Q: The target is an LLM class flavin-dependent oxidoreductase from Gammaproteobacteria: MAHPDIPIHLGAIGPQMSTLAGECTRGVLTHPTNTAARYIREVMLGRIAQGARRAQRAGASAELVVAPLYATGRTAGEIRERREKCREQLAINLFTPQYWPTLELFGWRETGERLRQLVRENRRDLLSAQIHDEMLDVLVPTAGWDDLARVLRERFDGLASGICLPLPLDAADDPPSPG

The starting design is a 64-residue minibinder: MEEYLKALLKVALTLAGIPSEDVEPKIEEAVEALKKKGRLIVNFKDPNRVYIETKDGRRRAFSD

Where do they meet?

A: The binder's first helix lies against target Trp145, Leu148, Ala149 and Leu152. Its first strand forms backbone hydrogen bonds with target Ile163 and Leu165, and the following loop bonds to target Ser161. All structures here are modelled, and every effect on binding is a prediction untested by experiment.

Q: What does the first round give, with phenylalanine in place of binder Tyr4 and arginine in place of Ala7?

A: Computed binding goes up, making this the running best. The pose shifts, and the ring at position 4, now without its hydroxyl, trades target Thr72 and Arg82 for Trp145 and Ala171. Arg7 lies against target Trp145 and Arg74, despite the latter's like charge, and binder Leu8 and Val11 also reach Trp145. Fuller burial of that tryptophan may explain the pair's gain.

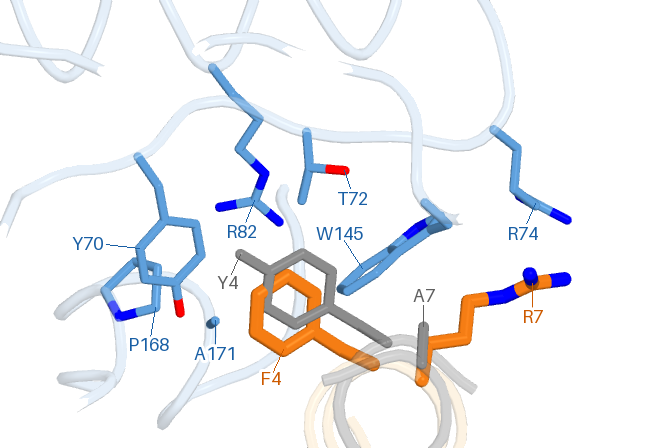
Phenylalanine in place of Tyr4 and arginine in place of Ala7 near target Arg74 and Trp145, with old side chains gray, new ones orange and target residues blue. Only one of the repeated predictions is pictured each time, with dashes for its possible hydrogen bonds; some don't hold up in repeat predictions, and the text doesn't count them.

Q: What about isoleucine in place of Leu40 and phenylalanine in place of Ile41, in the binder's first strand?

A: Computed binding holds steady, so the running best stays. Position 40 keeps its backbone bond to target Leu165, while Phe41 reaches target Val65 as well as Cys164, without evident benefit.

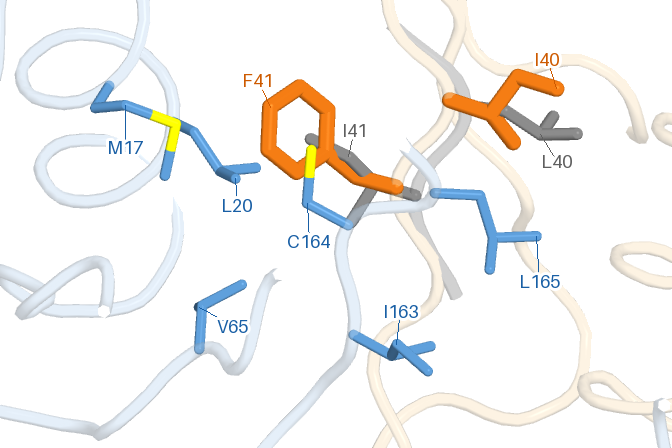
Isoleucine in place of Leu40 and phenylalanine in place of Ile41, with target Val65, Cys164 and Leu165.

Q: And leucine in place of Val42, with histidine in place of Tyr51?

A: The modelled interaction gets much weaker, and both are dropped. Leu42 keeps its backbone bond and adds packing against target Ile163 and Leu165. Position 51, in the second strand, has no lasting target contact either way. These contacts do not explain the loss.

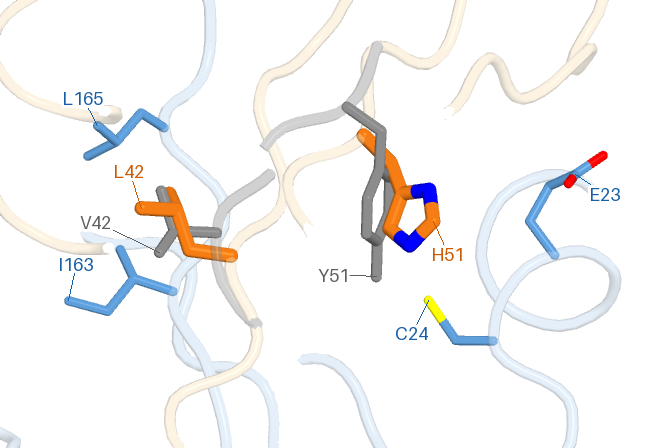
Leucine in place of Val42 and histidine in place of Tyr51, with target Ile163 and Leu165.

Q: Tryptophan in place of Lys37 and lysine in place of Arg49?

A: The design is level by the score, and neither is kept. Both loop positions lack stable target contacts before and after.

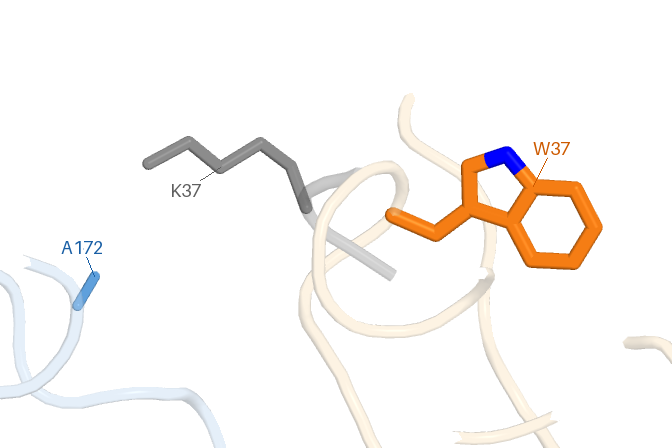
Tryptophan in place of Lys37, with target Ala172.

Q: How does proline in place of Leu8 fare, with leucine in place of Asn43?

A: Computed binding goes down, so the running best stands. Position 8 exchanges target Tyr70 and Leu165 for Pro168, and binder Phe4 loses target Trp145. Leu43 gains target Glu63. Proline lacks a backbone NH and may distort the helix, though either mutation could be responsible.

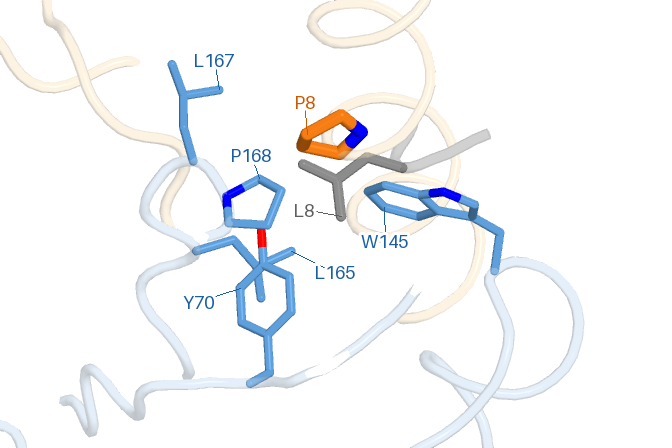
Proline in place of Leu8, with target Tyr70, Trp145 and Pro168.

Q: Lysine in place of Arg39 and glutamine in place of Glu53?

A: The modelled interaction is about as strong, and the pair is left behind. Lys39 rests on target Cys164 as arginine does, and Gln53 only grazes target His9.

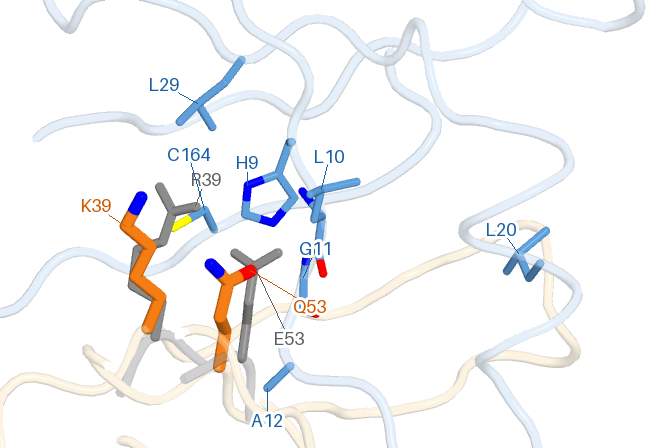
Lysine in place of Arg39 and glutamine in place of Glu53, with target His9 and Cys164.

Q: What of the round with leucine in place of Arg7 and valine in place of Ile41?

A: It is far inferior by the score and is discarded. Leu7 keeps target Trp145 but loses Arg74, while Val41 still meets target Cys164. The pose shifts: binder Phe4 and Leu8 leave Trp145, and binder Glu3 touches it and forms a salt bridge with Arg74. That bridge apparently cannot make up for the lost packing.

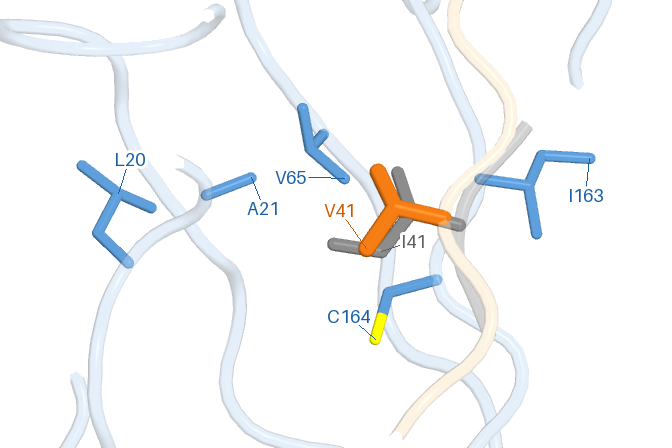
Valine in place of Ile41, with target Val65 and Cys164.

Q: Leucine in place of Ala30 and phenylalanine in place of Ile41?

A: The modelled interaction gets stronger, giving a new running best. Phe41 again adds target Val65, and binder Phe44 gains target Ala160. Position 30, in the second helix, has no regular target contact. Since the earlier Phe41 pairing is neutral, Leu30 may help through the binder's own packing.

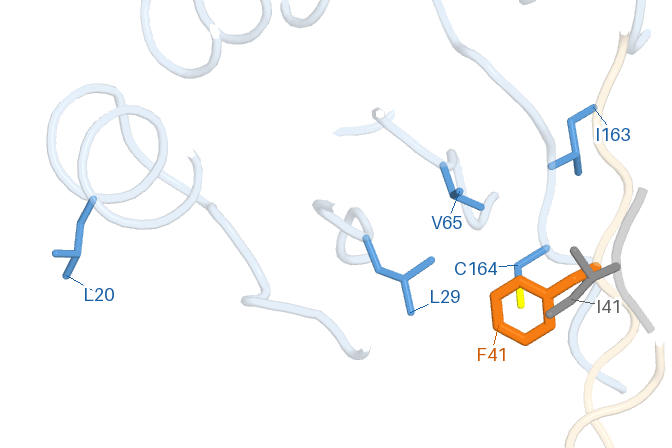
Phenylalanine in place of Ile41, with target Val65 and Cys164.

Q: And serine in place of Arg7, with tryptophan in place of Arg59?

A: Computed binding goes down sharply, so both arginines stay. Ser7 touches target Trp145 but not Arg74, and Trp59, in the third strand, loses a faint contact with target Ile6. Serine may cover the tryptophan poorly and support the helix less well, but its effect is not isolated.

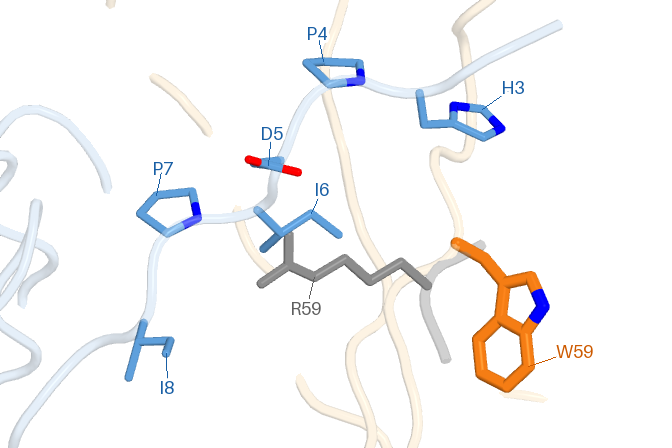
Tryptophan in place of Arg59, with target Ile6 and Pro7.

Q: Arginine in place of Lys37 and methionine in place of Phe44?

A: This pair is inferior by the score and is set aside. Met44 retains target Phe156, Ile163 and the Ser161 backbone bond, but gives up packing on Arg153, Asp157, Ala160, Ser161 and Gly162. Position 37 loses only glancing contacts, suggesting that the missing ring matters more.

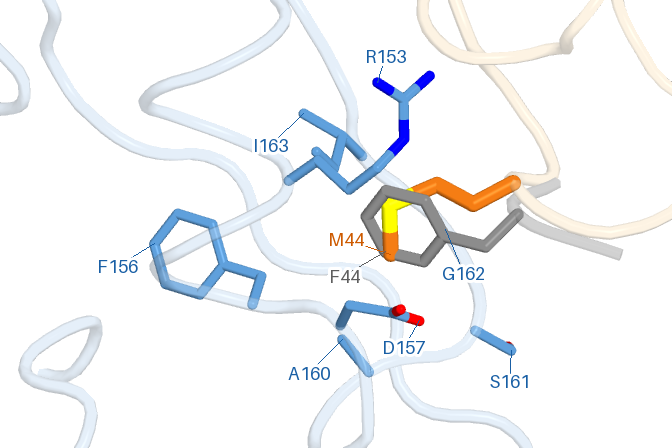
Methionine in place of Phe44, with target Arg153, Phe156 and Ile163.

Q: What happens with arginine in place of Phe4 and lysine in place of Arg7?

A: Computed binding is essentially unchanged, and the running best remains. Arg4 trades target Pro168 for a salt bridge with Asp170, perhaps offset by the nearby positive charge of target Arg82. Lys7 loses target Arg74, so that contact seems dispensable. Both long side chains still lie on target Trp145.

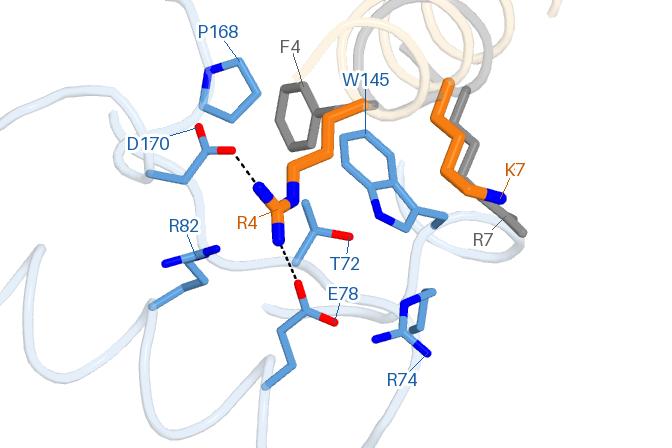
Arginine in place of Phe4 and lysine in place of Arg7, with target Arg82, Trp145 and Asp170.

Q: Phenylalanine in place of Leu5 and glutamine in place of Arg59?

A: The modelled interaction gets weaker, and neither carries forward. Phe5 makes fuller contact with target Leu167, but position 59 no longer brushes target Ile6, and binder Phe44 loses target Ala160. These small changes leave the cause unclear.

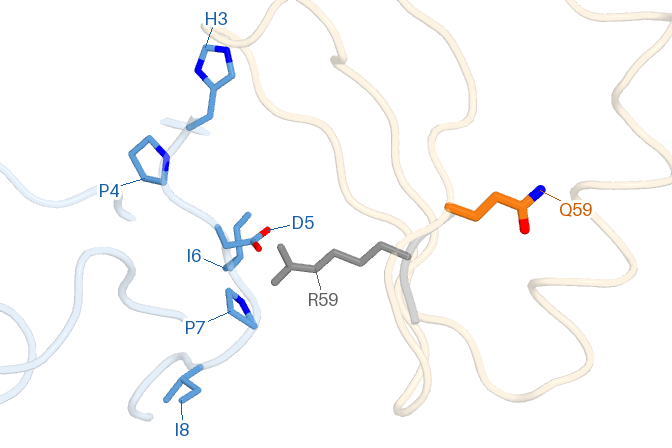
Glutamine in place of Arg59, with target Ile6 and Pro7.

Q: How about isoleucine in place of both Leu40 and Arg60?

A: The result is superior by the score and becomes the running best. Ile40 keeps the backbone bond to target Leu165, and position 60 still has no stable target contact. Binder Phe4 gains target Arg82, binder Leu15 regains target Ile163, and binder Phe44 adds a backbone hydrogen bond to target Arg153. Isoleucine favors strands and may steady the sheet, though neither mutation is tested alone.

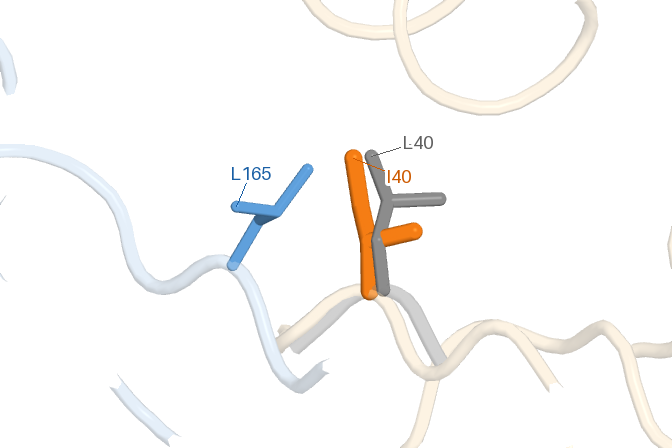
Isoleucine in place of Leu40, with target Leu165.

Q: Glycine in place of Asn43 and phenylalanine in place of Arg59?

A: Computed binding goes down, and both are rejected. Gly43 skims target Ser161 and Gly162 as asparagine does, and Phe59 gains target Ile6, but the contacts added in the previous round disappear. Flexible glycine may loosen the strand.

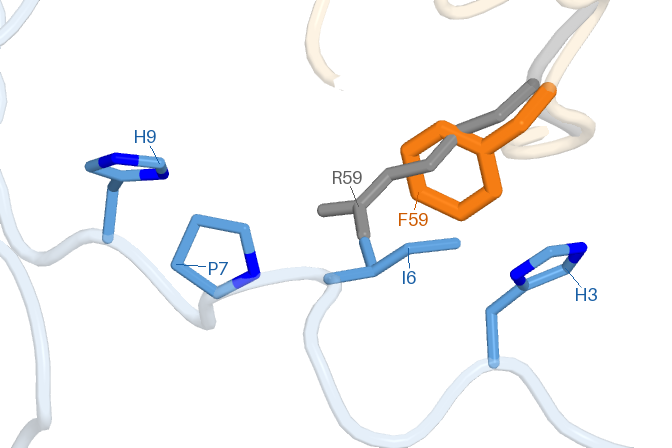
Phenylalanine in place of Arg59, with target Ile6 and His9.

Q: Glutamate in place of Ser20 and alanine in place of Glu29?

A: The modelled interaction hardly changes, and the running best is retained. Neither second-helix position engages the target before or after.

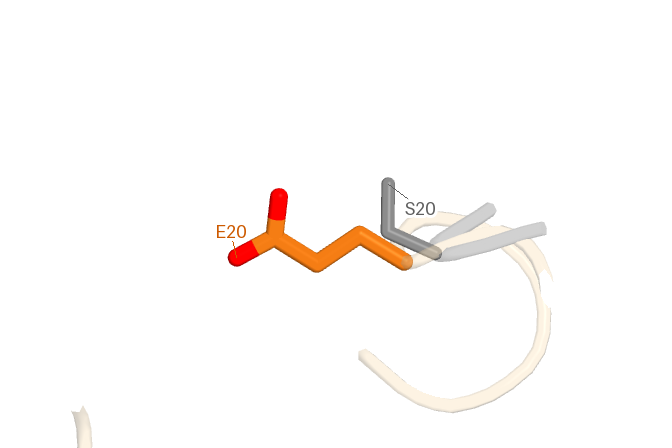
Glutamate in place of Ser20, with no target residue near enough to draw.

Q: Which design is best overall?

A: The one carrying Phe4, Arg7, Leu30, Ile40, Phe41 and Ile60, which is far superior to the start by the score and has a confidently predicted interface: MEEFLKRLLKVALTLAGIPSEDVEPKIEELVEALKKKGRIFVNFKDPNRVYIETKDGRRIAFSD

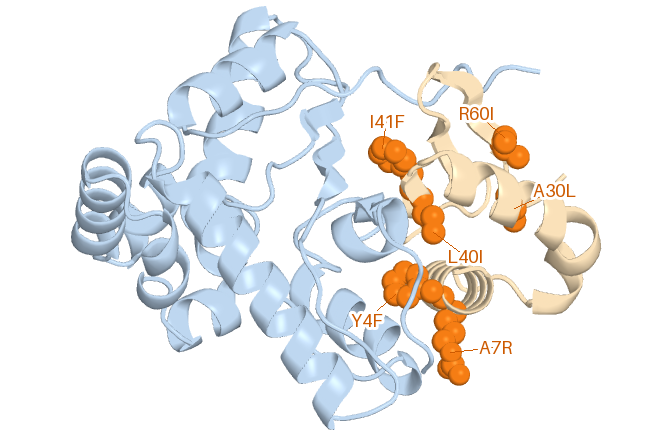
The final complex, with the target pale blue, the binder pale orange and the mutated side chains as orange spheres.

Q: What does this target want from a binder?

A: The predictions favor a helix that surrounds target Trp145 with Phe4, Leu8, Val11 and a long, basic side chain at position 7, while binder Leu15 covers target Leu152. Arginine at 4 is tolerated alongside lysine at 7. They also favor branched residues, isoleucine and valine, at binder positions 40 and 42, whose backbones pair with target Leu165 and Ile163. Binder Phe41 fits over target Val65, and an aromatic ring at 44 suits the patch around target Phe156.

They disfavor proline at binder position 8, leucine or serine at 7, leucine at 42, methionine at 44, and replacing Asn43 or Arg59, although each warning rests on paired mutations.